# Designing a minibinder against a TPM domain

The target is a TPM domain-containing protein from the Bacteroidota/Chlorobiota group.

Target sequence: MKYLSALPLIIILVFSSNSYSQNLFPNTFEDCNTERFALEMDTTTAKIADSKLISIITTGLDQENLENVNGIMALQVIVELDGSSCLLSYDNRLNIEGFGSKLKTEIDKNLKWLEQSKKVAAIVSIRIQDGLIEFKRLGMGGDKGIHELQN

Starting binder: SEEEKAKAQEFFMRIVEVHPNAKSEEDKAAKIAELEEKFNGGEMYKTLIELMADPEEAEEALQQ

Computed backbone of the complex, before any changes:
Amino acid sequence: MKYLSALPLIIILVFSSNSYSQNLFPNTFEDCNTERFALEMDTTTAKIADSKLISIITTGLDQENLENVNGIMALQVIVELDGSSCLLSYDNRLNIEGFGSKLKTEIDKNLKWLEQSKKVAAIVSIRIQDGLIEFKRLGMGGDKGIHELQN
Amino acid sequence: SEEEKAKAQEFFMRIVEVHPNAKSEEDKAAKIAELEEKFNGGEMYKTLIELMADPEEAEEALQQ
Repeated sequence: MKYLSALPLIIILVFSSNSYSQNLFPNTFEDCNTERFALEMDTTTAKIADSKLISIITTGLDQENLENVNGIMALQVIVELDGSSCLLSYDNRLNIEGFGSKLKTEIDKNLKWLEQSKKVAAIVSIRIQDGLIEFKRLGMGGDKGIHELQN
Repeated sequence: SEEEKAKAQEFFMRIVEVHPNAKSEEDKAAKIAELEEKFNGGEMYKTLIELMADPEEAEEALQQ
């Protein structure tokens, strides 16, 4: 049994952890714990000041300034009870690329939400135009489909 | 299927793009309804809920 300890265990873990069933966006990361998270439906569960979210995104994009950055990006962030983040997936429709590793690190290390009673995925859309960042918190559920969440 | 997942992901991003570009709530609703008709929105929302939550939470969201 030359490869019993390595190959079979890796295959089993890969099958259970590499499923795309819970990754909303095509750029995915494999290191988040996806157990027992909910979506946000009508109101935000995950709370953070706008200025902190903007700071994390600005740093994560690895640009000197955002004057020539344009487009939309969407994030799926797992938010734990203690407010820690894990970027699970993202879709980049900005006119820049190559920042995925730094954005992941910045979110996971420094994006801290208020402590909360429920583990959720926060869905954040980010529009950048002419150096300005606008973001929306998006949810889904009930008869409203995809919609902007209330605070 | 991976094809359904990819279609649902594209549907979501098309709606994401409506939010910052809409001029009013009525304009937003109209653009979203147009996308819902084009993509068979009921099926897309079911797929998206299943992508966005664990199975128990997804089942609860679908009951609404």

All structures and binding outcomes here are computed predictions, with no measurements behind them.

## Around target Arg93 and Met140

Step 1 puts isoleucine in place of binder Glu17 and glycine in place of Ala61, and as a result predicted affinity is lost. Glu17, on helix 1, lies against target Ile72 and forms a salt bridge with Arg93, while Ala61, on helix 4, only grazes the target. The variant cannot be placed reliably. Isoleucine removes a charge pair and glycine tends to loosen a helix, so either could be responsible. The starting binder remains the working design.

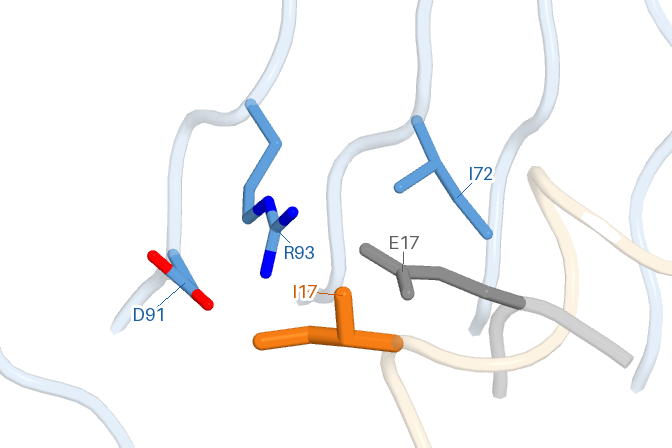
Isoleucine in place of binder Glu17 near target Ile72, Asp91 and Arg93, with the old side chain gray, the new one orange and target residues blue. Throughout, dashed lines are the polar contacts of just the one model drawn; some don't hold up in repeat predictions, and the text doesn't count them.

In step 2, the binder with tyrosine in place of Met52 shows lower predicted affinity than the working design. From helix 3, Met52 reaches a hydrophobic patch of target Leu24, Leu39, Ile123 and Met140. With tyrosine, no dependable binding mode emerges, perhaps because the rigid ring is too bulky for the space. The swap is dropped.

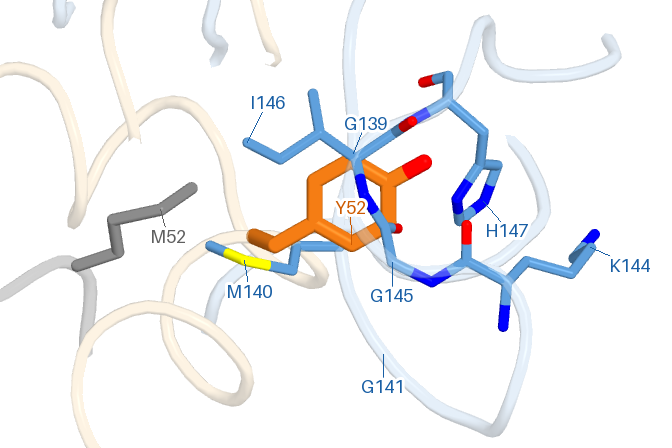
Tyrosine in place of binder Met52, overlaid on the earlier pose, near target Met140, Gly141 and Ile146.

Step 3, with serine in place of Glu17 and glutamine in place of Leu48, is predicted to be affinity-lowering, and its position on the target is uncertain. Serine gives up the salt bridge to target Arg93, and glutamine brings a polar amide where Leu48, on helix 3, rests on target Met140. Either could explain the loss, and neither is kept.

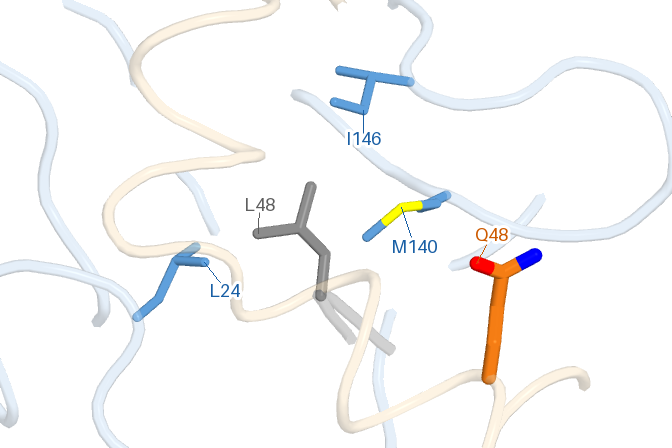
Glutamine in place of binder Leu48, overlaid on the earlier pose, near target Leu24, Met140 and Ile146.

## The polar rim

Step 4 puts leucine in place of Lys5, and predicted affinity is neither gained nor lost. Lys5, early in helix 1, leans on target Tyr20 and hydrogen-bonds to its backbone. Leucine makes no lasting contact, and binder Gln9 also loses its bond to the backbone of target Leu24. These interactions seem dispensable here, but with no gain the working design stands.

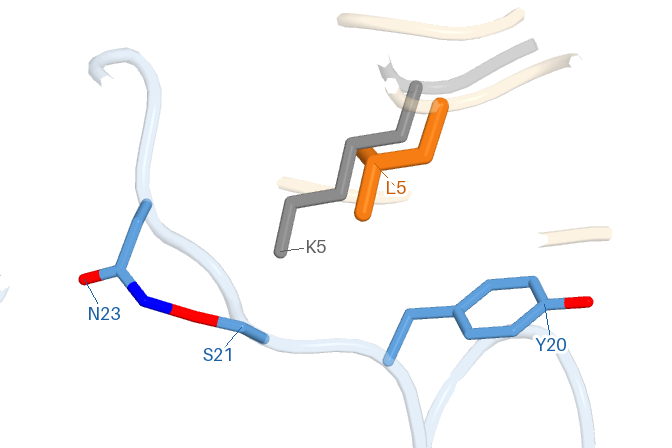
Leucine in place of binder Lys5, near target Tyr20, Ser21 and Asn23.

In step 5, the binder carrying lysine in place of Glu17 shows a loss of predicted affinity against the working design. No convincing complex is found. This swap comes alone, so position 17 itself matters. A positive charge now replaces the partner of target Arg93, plausibly turning attraction into repulsion, and the glutamate stays.

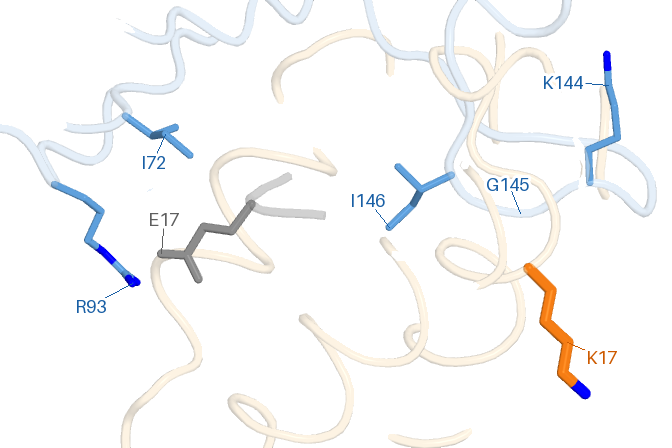
Lysine in place of binder Glu17, overlaid on the earlier pose, with target Ile72, Arg93 and Lys144 to Ile146.

Step 6, with aspartate in place of Glu50, is predicted to be affinity-preserving. This helix 3 residue only brushes target Ser21 and Gln22, and the shorter acid still brushes Gln22. A hydrogen bond appears elsewhere, between binder Asn21 and target Arg127, without evident benefit. The swap is not carried forward.

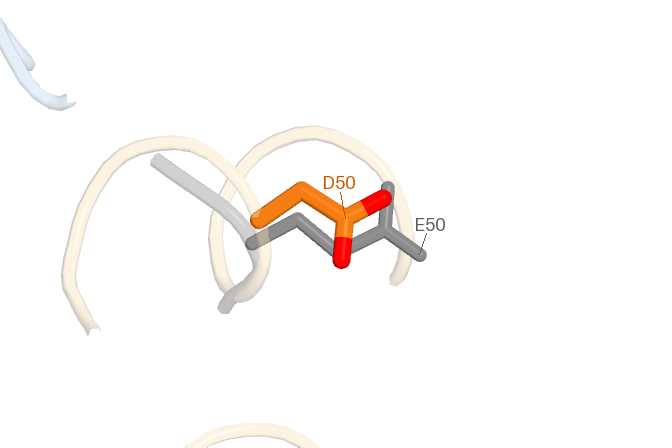
Aspartate in place of binder Glu50, with no target residue near enough to draw.

Step 7 puts tryptophan in place of Gln9 and phenylalanine in place of Glu57, and predicted affinity falls as a result. Gln9 hydrogen-bonds to the backbone of target Asn23 and Leu24, while Glu57, on helix 4, touches target Ala38 and pairs with Lys118. The variant finds no secure placement. Aromatic rings are probably poor substitutes for such polar contacts, though the swaps cannot be judged separately. Both are discarded.

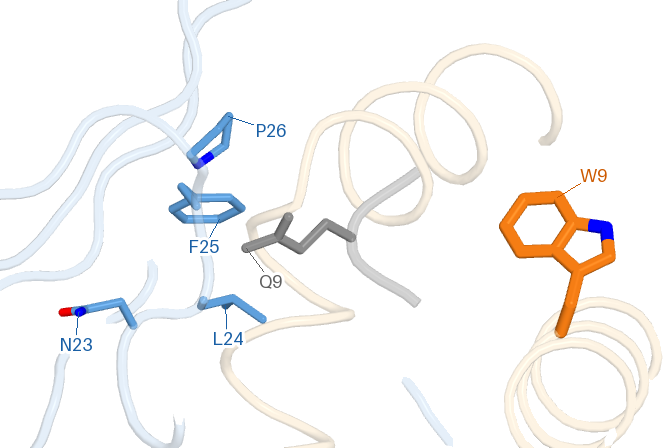
Tryptophan in place of binder Gln9, overlaid on the earlier pose, beside target Asn23 to Pro26.

In step 8, the binder with valine in place of Glu17 and lysine in place of Glu57 has lower predicted affinity than the working design, which is retained. The docking is again unreliable. Valine cannot pair with target Arg93, and lysine would bring a like charge toward target Lys118. Every replacement of Glu17 so far removes its negative charge and accompanies a loss, suggesting that an acid suits this spot.

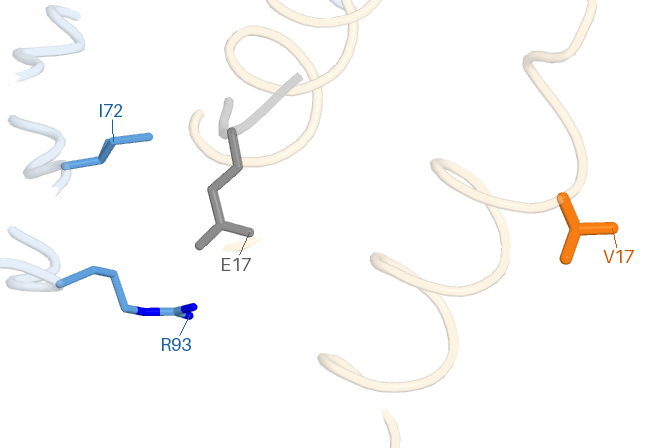
Valine in place of binder Glu17, overlaid on the earlier pose, near target Ile72 and Arg93.

## Helix 1, helix 3 and the adjoining loop

Step 9, with leucine in place of His19 and alanine in place of Met52, is predicted to be strongly affinity-enhancing and becomes the working design. On helix 1, His19 skims target Ile146 and Glu148, whereas leucine skims Leu138. Ala52 only lightly touches the patch that methionine filled.

The neighbors rearrange too. Target Met140 loses its packing with binder Tyr45, Leu48 and Ile49 and meets binder Phe12 instead. Binder Asn21 bonds to target Arg127, and binder Asp54 settles against target Phe37. A small residue at 52 may let the binder seat better, which would fit the tyrosine result, but leucine's share of the gain is unknown.

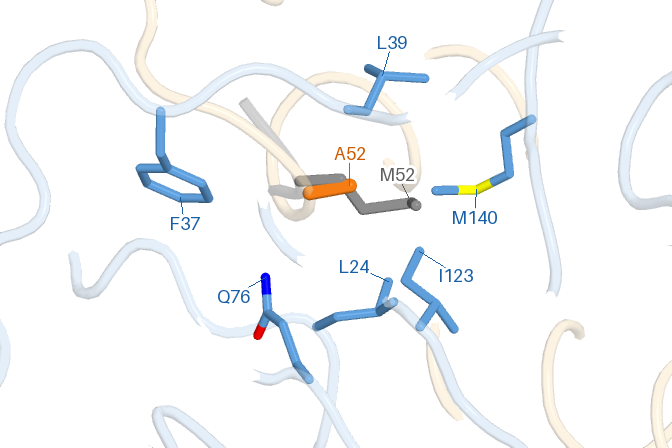
Alanine in place of binder Met52, among target Leu24, Phe37, Leu39, Gln76, Ile123 and Met140.

Step 10 puts serine in place of Glu10 and arginine in place of Glu57, and much predicted affinity is lost. Glu10, on helix 1, forms a salt bridge with target Arg93, and Glu57 now lies against target Phe37 and Ala38. The variant has no well-defined pose. Removing acids near the target's basic residues may be the cause, though neither swap is isolated. Both are set aside.

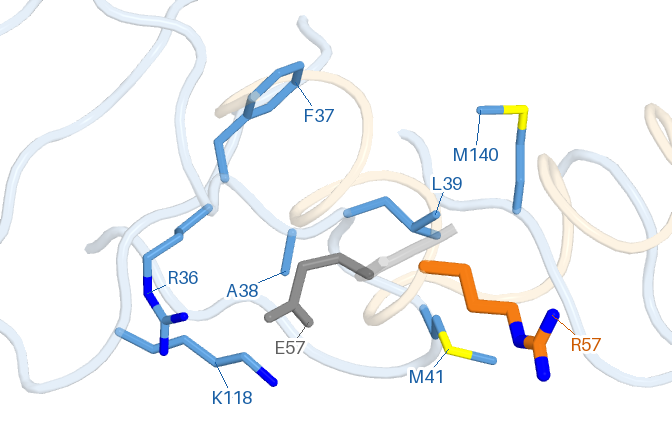
Arginine in place of binder Glu57, overlaid on the earlier pose, near target Phe37, Ala38 and Lys118.

In step 11, the binder with asparagine in place of Gln9 shows a large loss of predicted affinity relative to the working design. Besides its backbone bonds, Gln9 now fits against target Leu24, Phe25 and Pro26. The shorter amide keeps the Leu24 bond and gains one to target Asp91, but loses the Asn23 bond and the packing. Binder Met13 also leaves target Phe25. Glutamine's length and shape appear to matter, and it stays.

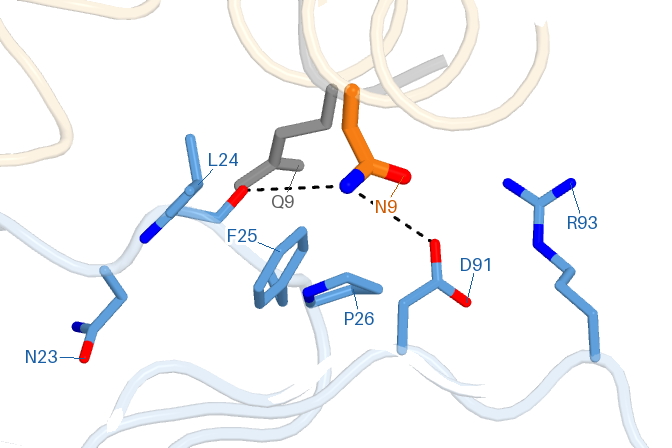
Asparagine in place of binder Gln9, near target Asn23 to Pro26, Asp91 and Arg93.

Step 12, with tryptophan in place of Asp54, is predicted to be affinity-lowering and is not adopted. In the loop after helix 3, Asp54 hydrogen-bonds to the backbone of target Arg36 and nestles against Arg36 and Phe37. Tryptophan keeps the backbone-to-backbone bond with Phe37, but lacks the Arg36 bond and spreads over target Thr34, Glu35 and Arg36.

Distant contacts appear, including a salt bridge from binder Lys28 to target Glu148, while binder Gln9, Leu51 and Ala53 each lose some packing. The new contacts apparently do not make up for the fit of a small acid.

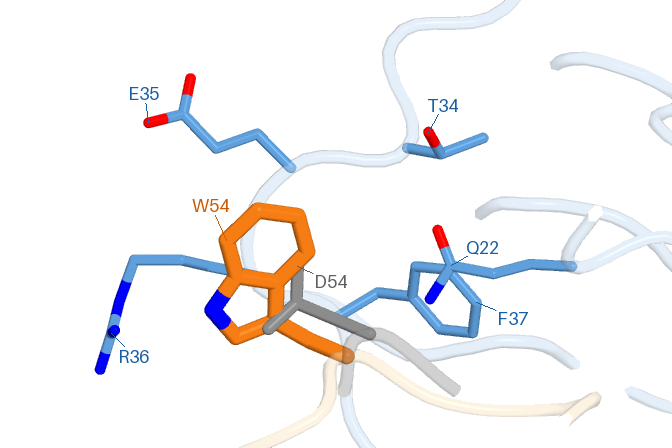
Tryptophan in place of binder Asp54, near target Gln22 and Thr34 to Phe37.

Step 13 puts valine in place of Phe12 and tyrosine in place of Met13, and predicted affinity drops sharply. Phe12 sits among target Leu24, Phe25, Ile123, Leu138, Met140 and Ile146, while Met13 lies on target Phe25, Ala74, Asp91 and Arg93. No trustworthy complex results. Valine may leave a hollow in this hydrophobic center and tyrosine may crowd it, so both are left behind.

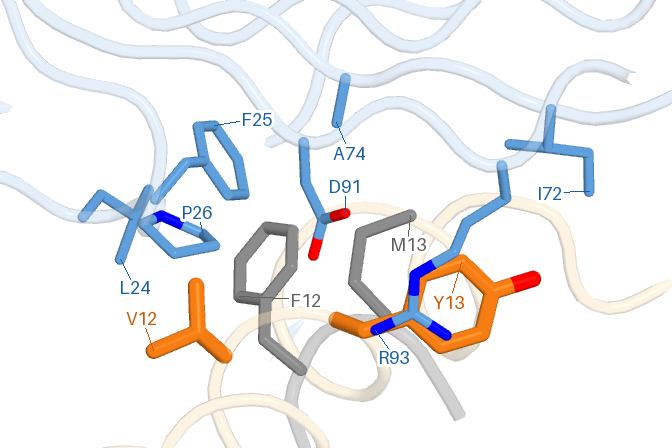
Valine and tyrosine in place of binder Phe12 and Met13, overlaid on the earlier pose, near target Leu24, Phe25, Ala74 and Arg93.

In step 14, the binder carrying alanine in place of Met13 has far lower predicted affinity than the working design. Alanine no longer reaches target Phe25 or Ala74 and scarcely meets Asp91 and Arg93. This position seems to need a long, flexible hydrophobic side chain, so methionine is kept.

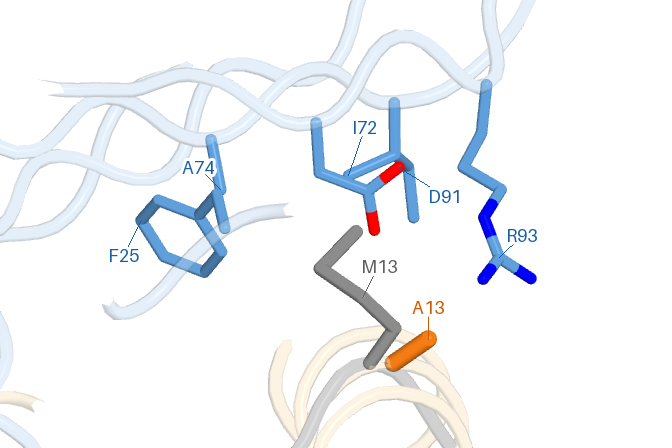
Alanine in place of binder Met13, near target Phe25, Ile72, Ala74, Asp91 and Arg93.

Step 15, with leucine in place of Lys5 and glutamine in place of Glu10, is predicted to be strongly affinity-lowering and is discarded. Neither new residue holds a steady contact, the binder shifts, and its Ala53 leaves target Ala38. Lys5 only grazes the target in the working design, and leucine there was neutral in an earlier background. The likelier cause is therefore the lost salt bridge between binder Glu10 and target Arg93.

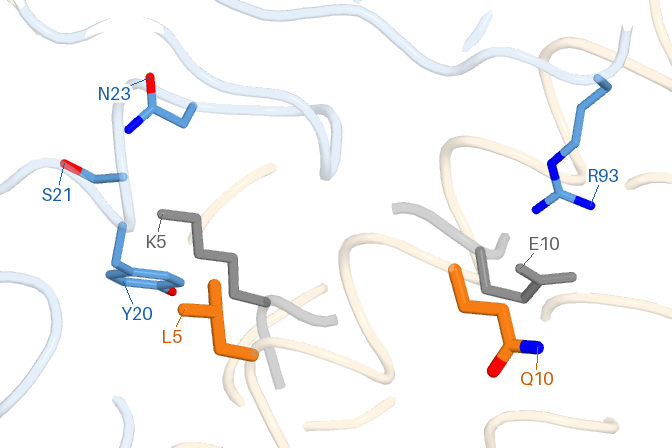
Leucine and glutamine in place of binder Lys5 and Glu10, near target Tyr20, Ser21, Asn23 and Arg93.

## The flanks near target Arg127 and Leu39

Step 16 puts glutamine in place of binder Asn21 and glycine in place of Ala53, with a large loss of predicted affinity. Glutamine fails to hold the hydrogen bond to target Arg127. Glycine keeps the loop's backbone bond to target Gln22, but lacks the methyl group that rests on Ala38 and Leu39. Binder Glu57 also parts from target Phe37. Either swap may be costly, and neither is kept.

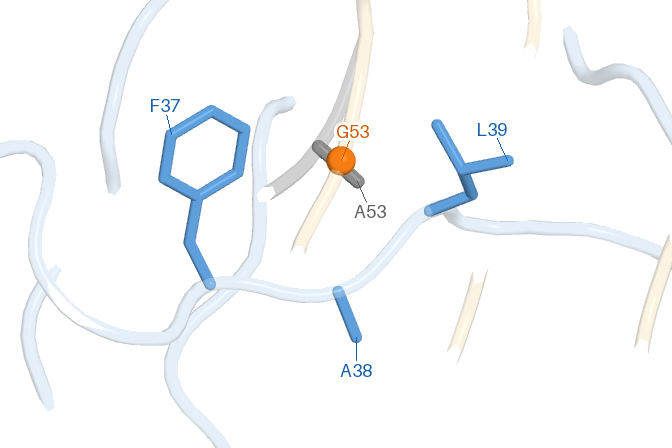
Glycine in place of binder Ala53, beside target Phe37, Ala38 and Leu39.

In step 17, the binder with aspartate in place of Ala61 shows much weaker predicted affinity than the working design. Ala61 now sits against target Leu39, whereas aspartate contacts Met41 instead. A charge is probably unwelcome beside these hydrophobic side chains, and aspartate also favors helices less than alanine does. Alanine stays.

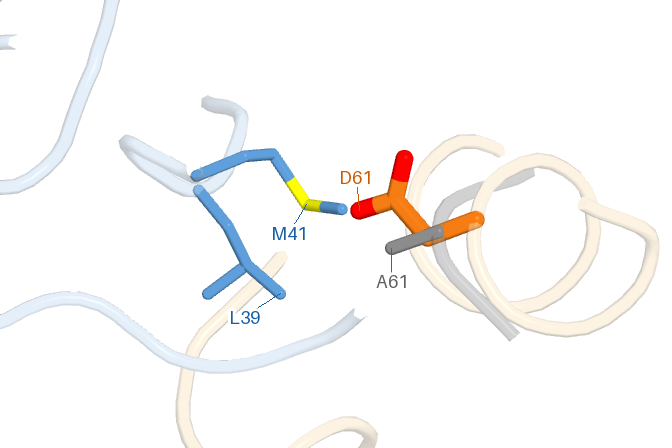
Aspartate in place of binder Ala61, near target Leu39 and Met41.

Step 18, with phenylalanine in place of binder Pro20, is predicted to be strongly affinity-enhancing and is adopted. Near the end of helix 1, proline touches only target Arg127. Phenylalanine keeps that contact and extends across the strands at target Ile72, Ser125, Ile126, Glu134, Phe135 and Lys136. The ring probably buries surface that proline leaves open, including the nonpolar stems of long charged side chains.

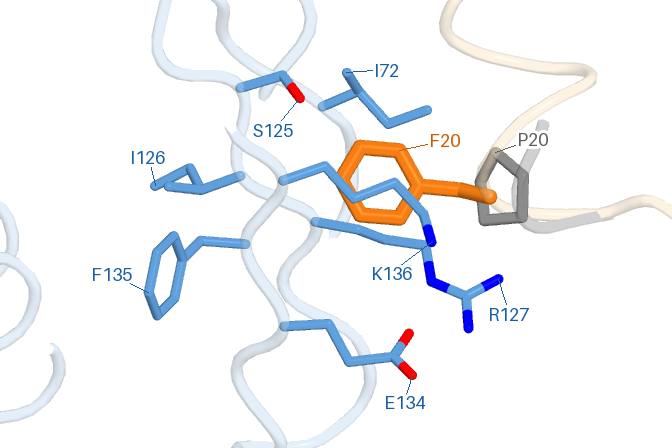
Phenylalanine in place of binder Pro20, among target Ile72, Ser125 to Arg127 and Glu134 to Lys136.

## What the target wants

The best design carries Leu19, Phe20 and Ala52. It is predicted to bind far better than the starting binder, and its interface is modelled with confidence.

Final binder: SEEEKAKAQEFFMRIVEVLFNAKSEEDKAAKIAELEEKFNGGEMYKTLIELAADPEEAEEALQQ

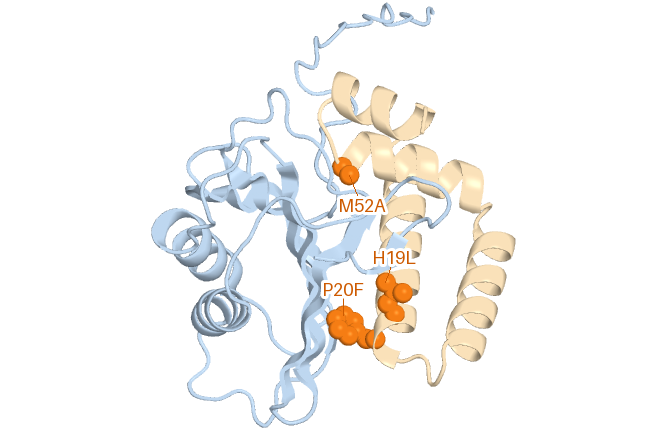
The whole final complex, with the target pale blue, the binder pale orange and the side chains that differ from the start as orange spheres.

The predictions favor a helix 1 that presents substantial hydrophobic side chains: Phe12 toward target Leu24, Ile123 and Met140, Met13 toward target Phe25 and Ala74, and Phe20 across the strands near target Arg127. They also favor binder Gln9 along the target's Asn23 to Pro26 loop, and acids at binder positions 10 and 17 near target Arg93. In the final model Glu10 holds that salt bridge, while Glu17 rests on target Ile72.

From helix 3 onward, small residues are favored: Ala52 (tested only together with Leu19), Asp54 against the backbone of target Arg36, and Ala61 beside target Leu39. Binder Ala53, Asn21 and Glu57 are reasonable to keep, although each was changed only alongside another swap. Positions 5 and 50 appear more tolerant.

The predictions argue against large aromatic rings at binder positions 52 and 54, shortened side chains at 9 and 13, a positive charge at 17 and an acid at 61.